Researcher: This site on enamine/imine deaminase is all loops, mixing exposed backbone, greasy side chains and scattered charges. A minibinder has to replace the water around all three.

The target is: MKNVVKTDQAPGAIGPYSQGIQVGDMYFFSGQIPLVPSTGEMPEGIEAQAHQALKNVKGLLESQELSFSNVVKTTVFLDNMDDFTTVNGIYAEYFVEPYPARSAVEVAKLPKGALIEVEVIAKK

The starting binder is: RSGRVRVQKGPYIVIIDDDYYFVLDAATKKRVSDVDSVTQDPNDPDIYRVIFKDGTSFDVRTQ

Backbone model:
């Protein structure tokens, strides 16, 4: 069955979605835009936003006693693909070998004018 | 900001920003860790309920 992930270590969810869903040993986390969990503010610029989005992913993982080493798939949504090299450098600070499978795509718009959103799937 | 609302109710600051919420201690400005959920009233879109892990709750009005 589905277990709902709830934590204050990432932006809180209102509406018809969960911060994450656990099914067996698999975890499906909602995509993270770079809102600061303690204030709800969004930092300016792709570097600060990439760090904050990944810190929110960290918050979700740690709430379930997981780490980045448990992540098996990432999807990186970018407002502008020209930011990919910068984002990739920051991404490499958080993930460890063996690296998760990854998609990276440019989108027309992200919520709240975000420059990046990071979605992960993890396995315990 | 048109999609972001901040309301103080007693010792709490409740921030509603579209489909995200944040609940802070008004004195320390730190995130309150014993909140379970925030839900919008199905009959009044301006009312939100903050529900704590112990099952207690309070409502805030954003308008």
């Amino acid at each position: 069955m589905k277990n709902v992930v709830k934590t204050d270590q990432a932006p809180g969810a209102i509406g018809p979605y969960s911060q994450g869903i656990q099914v067996g040993d698999m975890y499906f986390f909602s995509g993270q835009i770079p809102l600061v969990p303690s204030t709800g503010e969004m930092p300016e610029g792709i570097e600060a936003q990439a760090h904050q989005a990944l810190k929110n992913v960290k918050g979700l993982l740690e709430s379930q006693e997981l780490s980045f080493s448990n992540v098996v798939k990432t999807t990186v949504f970018l407002d502008n693909m020209d930011d990919f090299t910068t984002v990739n450098g920051i991404y490499a600070e958080y993930f460890v070998e063996p690296y998760p499978a990854r998609s990276a795509v440019e989108v027309a718009k992200l919520p709240k004018g975000a420059l990046i959103e990071v979605e992960v799937i993890a396995k315990k | 900001r048109s999609g972001r609302v901040r309301v103080q109710k007693g010792p709490y600051i409740v921030i509603i920003d579209d489909d995200y919420y944040f609940v802070l201690d008004a004195a320390t400005k730190k995130r309150v860790s014993d909140v379970d959920s925030v839900t919008q009233d199905p009959n009044d879109p301006d009312i939100y309920r903050v529900i704590f892990k112990d099952g207690t709750s309070f409502d805030v009005r954003t308008q």

Modeller: All structures here are computed, and each effect comes from comparing predicted interfaces rather than from measurement. Mutations are always in the binder, and each variant is judged against the parent, the best design so far.

Researcher: Would Gly3Phe loosen the binder's grip?

Modeller: No, the predicted grip stays about the same. Neither residue makes steady contact from this loop position, and losing binder Arg4's hydrogen bond to target Thr39 costs little.

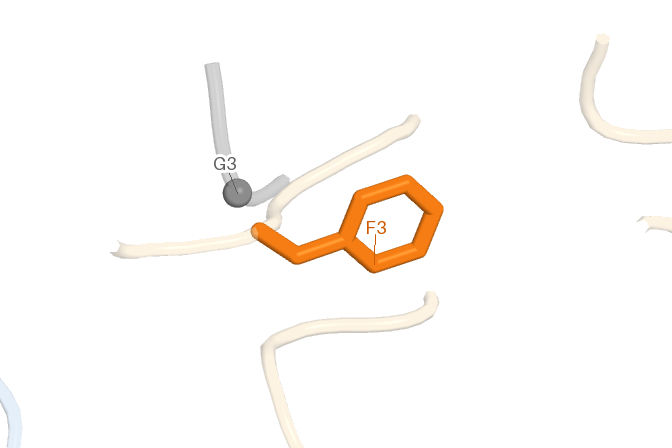
Gly3Phe has no target residue near enough to draw; close-ups show old side chains gray, new ones orange and target residues blue. Throughout, dashed lines are the polar contacts of just the one model drawn; the text goes by what most predictions agree on, which may be fewer bonds.

Researcher: Assess whether Leu24Thr damages binding.

Modeller: It does; predicted binding suffers badly, with no reliable pose. Leu24, on the third strand, rests against target Ser38. Threonine is shorter and more polar, and may cover that loop poorly.

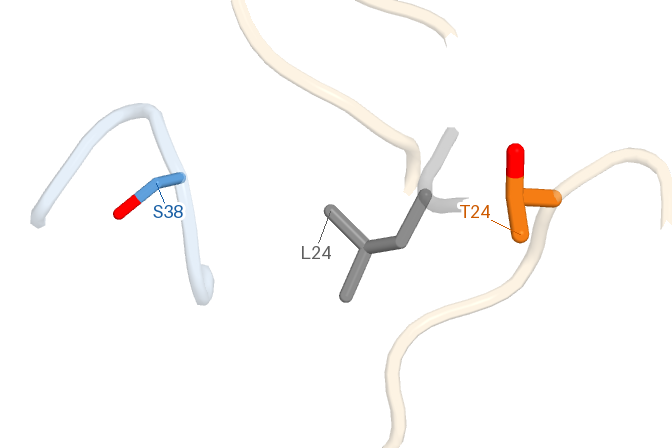
Leu24Thr, laid onto the parent's pose, with target Ser38.

Researcher: Should Asp19Thr go into affinity maturation?

Modeller: No; it is predicted to undermine binding severely, leaving the placement uncertain. Asp19's backbone hydrogen-bonds to target Ile14 and Tyr17, and the residue also lies against Tyr17. Branched threonine may distort this binder loop.

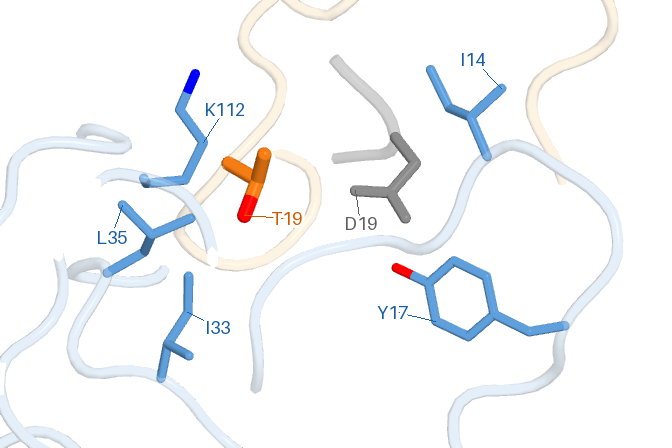
Asp19Thr, laid onto the parent's pose, with target Ile14, Tyr17 and Lys112.

Researcher: True or false: Arg1Val/Ile15Leu/Tyr21His would boost affinity.

Modeller: False; predicted affinity drops sharply and no convincing complex forms. Arg1 and Ile15 hardly engage the target, whereas Tyr21 pairs backbones with target Gly12 and covers Gly12, Ala13 and Ile14. Histidine is the likeliest culprit, though it isn't isolated.

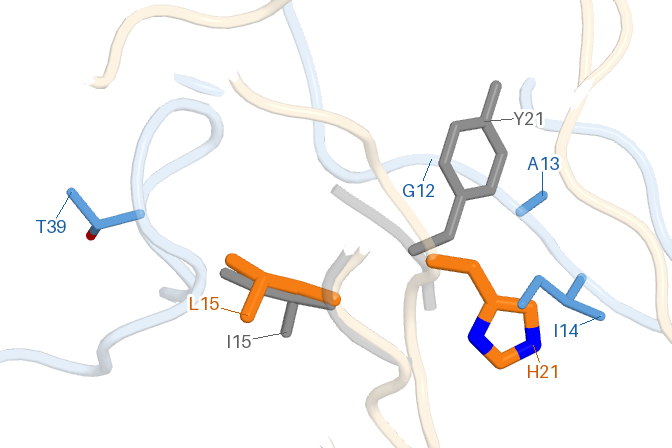
Tyr21His and Ile15Leu, laid onto the parent's pose, with target Gly12 to Ile14 and Thr39.

Researcher: Is Phe22Trp/Leu24Phe/Ser33Pro a gain or a loss?

Modeller: Seemingly a wash in the predictions. Trp22 gives up packing on target Pro11 and Pro37, but reaches Thr39 and hydrogen-bonds to Pro37's backbone. Position 24 shifts from target Ser38 to Thr39, and Pro33 makes no steady contact. Gains and losses may cancel.

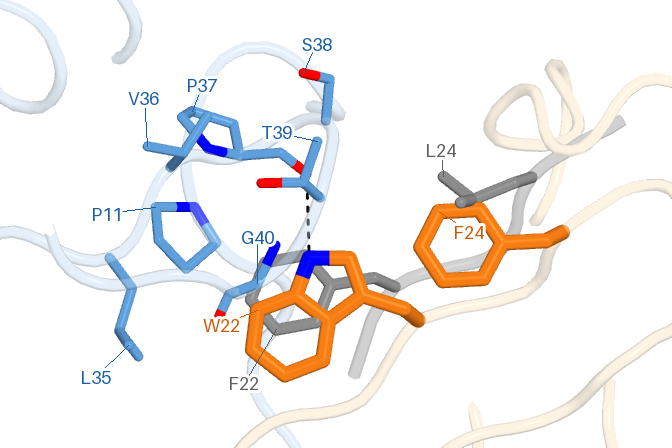
Phe22Trp and Leu24Phe with target Pro11 and Leu35 to Gly40.

Researcher: Would Tyr21Arg lose grip?

Modeller: Yes, the modelled grip loosens greatly, with no trustworthy pose. A flexible, charged chain is probably a poor substitute for a flat ring over the target's nonpolar Gly12 to Ile14 stretch.

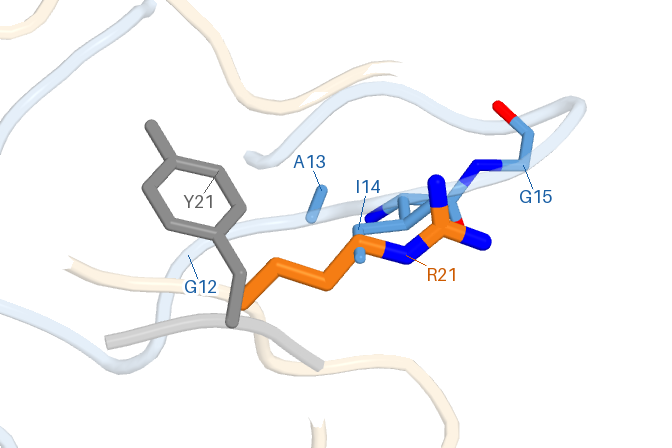
Tyr21Arg, laid onto the parent's pose, with target Gly12 to Gly15.

Researcher: Assess whether Leu24Phe alone harms binding.

Modeller: It doesn't; predicted binding improves greatly, making this the new parent. Leucine reaches only target Ser38, while the ring spans Ser38 and Thr39. That wider cover seems to outweigh small contact losses at binder Arg4 and Arg31. It also suggests that Trp22, Pro33 or both offset the benefit earlier.

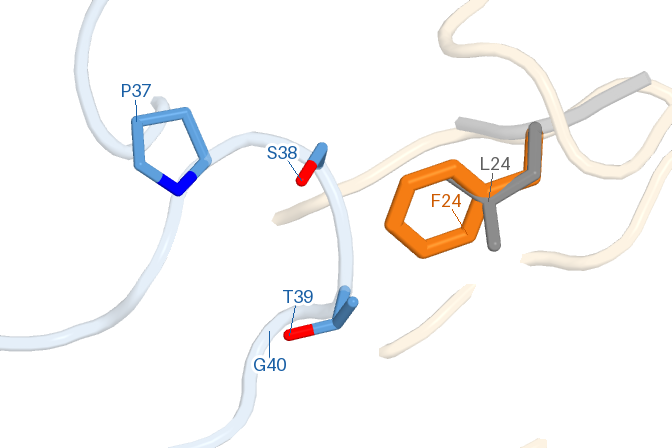
Leu24Phe with target Pro37 to Gly40.

Researcher: Should Asp18Glu be carried forward?

Modeller: It's optional; predicted binding seems unaffected, so the parent stays. Both acids lie against target Lys112 and form a salt bridge with it, and the flexible lysine presumably accommodates the extra length.

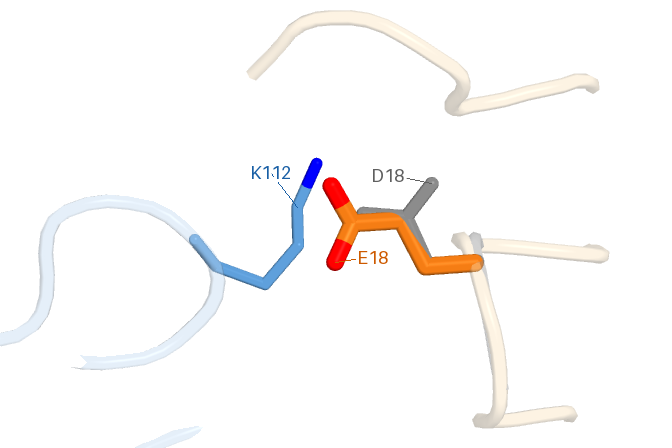
Asp18Glu with target Lys112.

Researcher: True or false: Arg1Met/Ser2Tyr/Tyr21Leu would raise affinity.

Modeller: False; computed affinity falls steeply, without a credible pose. Methionine cannot keep the salt bridge that Arg1 makes with target Glu41 in this parent, and leucine lacks Tyr21's flat face. Ser2 has no steady contact to lose. The blame can't be divided.

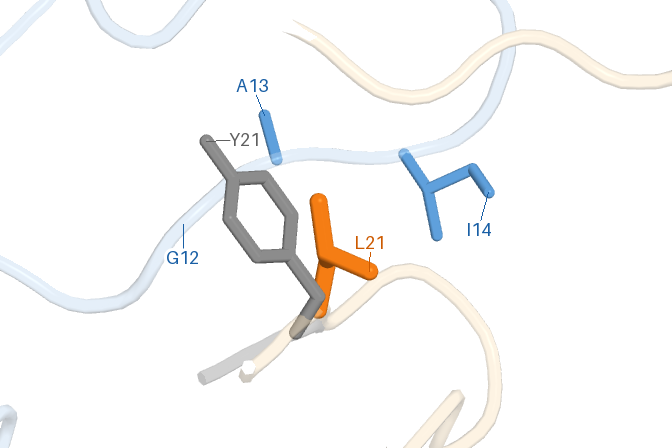
Tyr21Leu with target Gly12, Ala13 and Ile14.

Researcher: Is Arg1Tyr/Asp17Gly/Asp36Tyr a gain or a loss?

Modeller: A predicted loss. The three positions give up salt bridges to target Glu41, Lys112 and Lys6 respectively, and binder Asp18 also lets go of Lys112. The tyrosines' backbones hydrogen-bond to the two lysines, apparently too little compensation for the charge pairs.

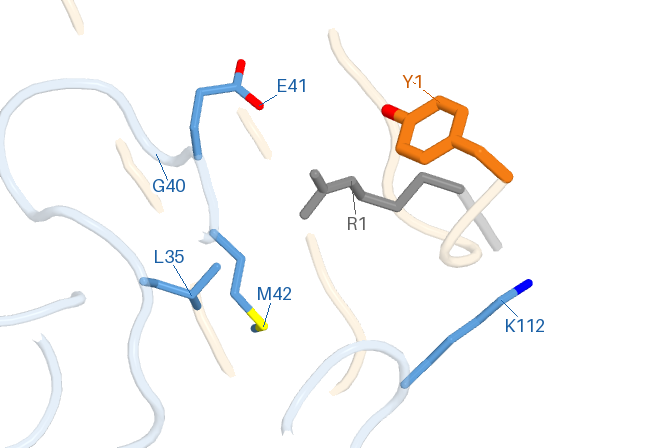
Arg1Tyr with target Gly40, Glu41 and Lys112.

Researcher: Would Tyr20Asp weaken the hold?

Modeller: Yes, the predicted hold weakens. Tyr20 sits against target Pro11, Ile33 and Leu35, and aspartate no longer reaches Ile33. Binder Asp19 and Asp20 now pair with target Lys112, but Asp17 and Asp18 stop doing so. Hydrophobic cover seems to be spent on merely swapping salt bridges.

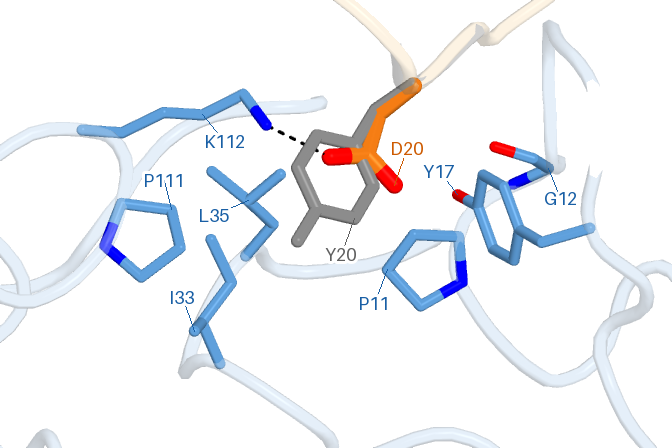
Tyr20Asp with target Pro11, Ile33, Leu35 and Lys112.

Researcher: Assess whether Ile16Phe damages binding.

Modeller: It does; modelled binding suffers heavily. Both side chains meet target Ile14 from the second strand, and only binder Asp36's packing on target Lys6 disappears. The contacts don't explain so large a drop, though the ring might crowd its neighbours.

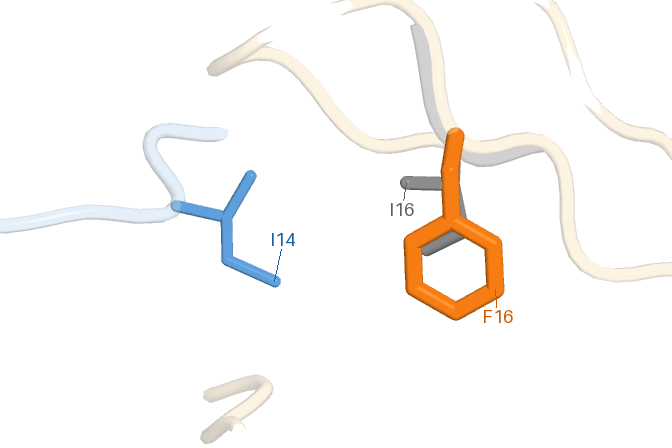
Ile16Phe with target Ile14.

Researcher: Should Arg1Gln/Gly3Phe/Ile16Leu go into the next round?

Modeller: Yes; it is predicted to boost binding and becomes the parent. Binder Ser2 gains a hydrogen bond to target Lys112, which Phe3 grazes. Yet Gln1 loses the bridge to target Glu41, and Leu16 only brushes target Ile14. The binder's N-terminus may settle better, but no single mutation can take the credit.

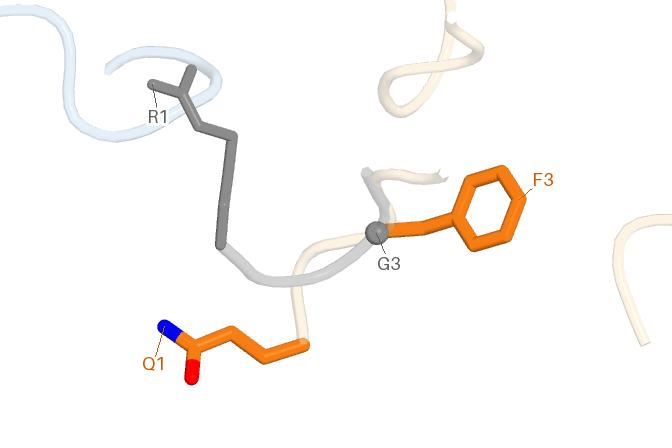
Arg1Gln and Gly3Phe, with the earlier binder laid onto the new pose and no target residue near enough to draw.

Researcher: True or false: Asp19Gly would increase affinity.

Modeller: False; predicted affinity goes far down. The backbone hydrogen bonds to target Ile14 and Tyr17 survive, but the packing on Tyr17 goes. Since threonine also fares badly, aspartate may supply a particular fit, charge or loop shape.

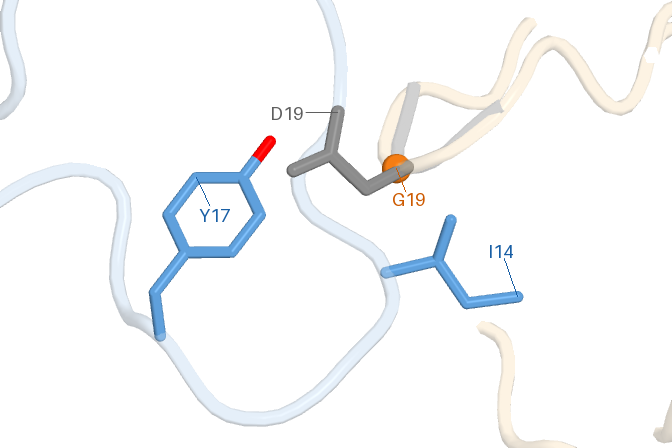
Asp19Gly with target Ile14 and Tyr17.

Researcher: Is Ser2Asn/Phe3His/Tyr21Val a gain or a loss?

Modeller: A loss, by the predictions. Asn2 and His3 meet target Lys112 much as before, and Val21 keeps the backbone bond and the contacts along target Gly12 to Ile14. The contacts offer no clear cause, although valine presumably buries less surface than tyrosine.

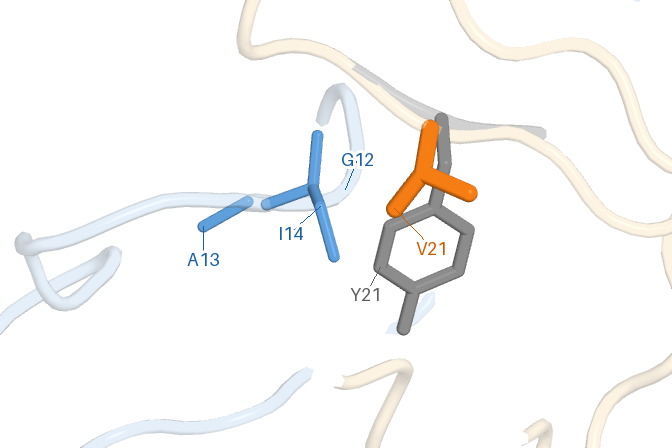
Tyr21Val with target Gly12, Ala13 and Ile14.

Researcher: Would Phe3Tyr/Asp18Asn/Asp19Lys lose grip?

Modeller: Yes, the computed grip loosens greatly. Asn18 forfeits the salt bridge to target Lys112, and Tyr3 drifts out of contact. Lys19 keeps the backbone bonds and adds packing on target Pro111, but puts positive charge near that lysine. The loop's lost negative charge is a plausible cause.

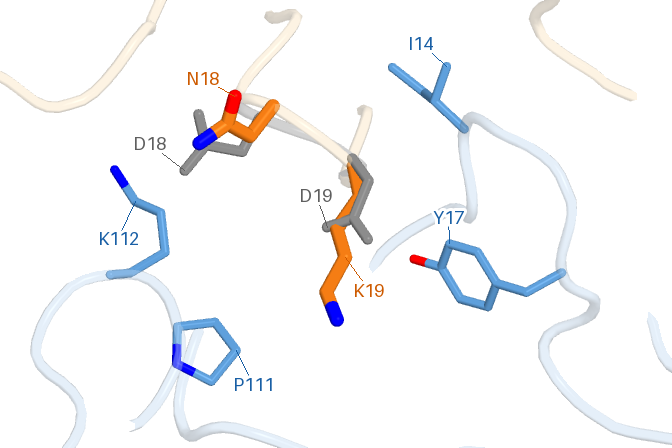
Asp19Lys and Asp18Asn with target Ile14, Tyr17, Pro111 and Lys112.

Researcher: Assess whether Ser2Asp/Tyr20Trp/Phe24Ala hurts binding.

Modeller: It does; predicted binding suffers greatly. Asp2 bonds to target Lys112 through its backbone, and Trp20 adds contacts with target Tyr17, Pro111 and Lys112, while binder Asp17 and Asp18 lose their packing on that lysine. Ala24 scarcely reaches target Ser38. Losing that ring fits the earlier results at 24, though tryptophan could also be crowding.

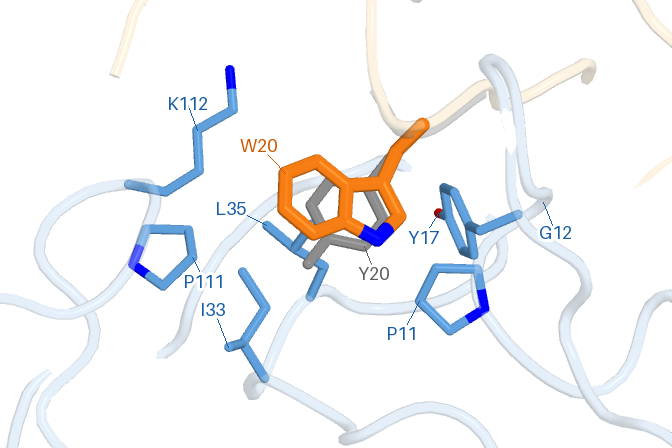
Tyr20Trp with target Pro11, Tyr17, Ile33, Leu35, Pro111 and Lys112.

Researcher: Should Arg4Val/Asp17Asn/Tyr48Phe be taken forward?

Modeller: No; it is expected to undermine binding severely. Val4 loses the hydrogen bond to target Gly40's backbone, and Asn17 loses the salt bridge to target Lys112. Phe48 still meets target Ile14, so the two polar losses are the likelier causes.

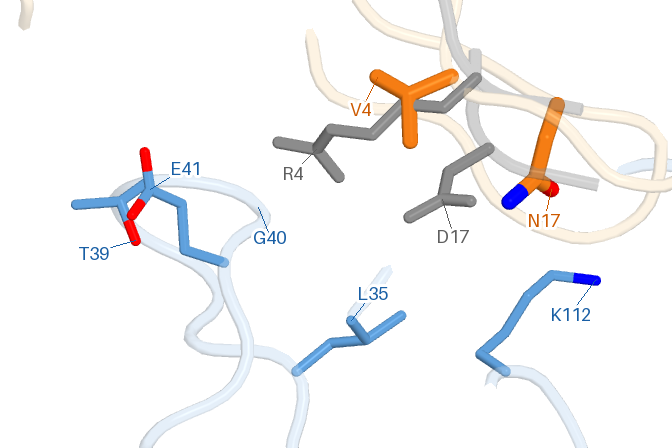
Asp17Asn and Arg4Val with target Gly40, Glu41 and Lys112.

Researcher: Which design is best overall?

Modeller: The one carrying Arg1Gln/Gly3Phe/Ile16Leu/Leu24Phe, which has a confident modelled interface and is predicted to bind far better than the start.

Its sequence is: QSFRVRVQKGPYIVILDDDYYFVFDAATKKRVSDVDSVTQDPNDPDIYRVIFKDGTSFDVRTQ

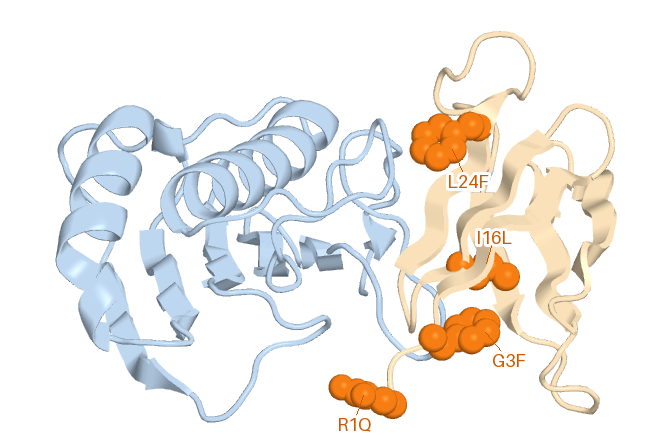
The final complex, with the target pale blue, the binder pale orange and the side chains that differ from the start as orange spheres.

Researcher: So what does this target want from a binder?

Modeller: The predictions favor an aromatic strand laid across its loops. Binder Tyr20 and Phe22 cover the patch around target Pro11 and Leu35, Tyr21 lies along target Gly12 to Ile14, and Phe24 spans target Ser38 and Thr39, the clearest single gain. Backbone hydrogen bonds from binder positions 19 and 21 hold the alignment.

Around that core, they favor acids at binder positions 17 and 18 facing target Lys112, with glutamate acceptable at 18, and aspartate at 19. Binder Asp36 pairs with target Lys6, and binder Arg4 and Arg31 bond to target backbone, though none of those three is mutated alone.

They disfavor a small residue at 24, a ring at 16, charge in place of Tyr20 or Tyr21, and stripping acids from positions 17 to 19.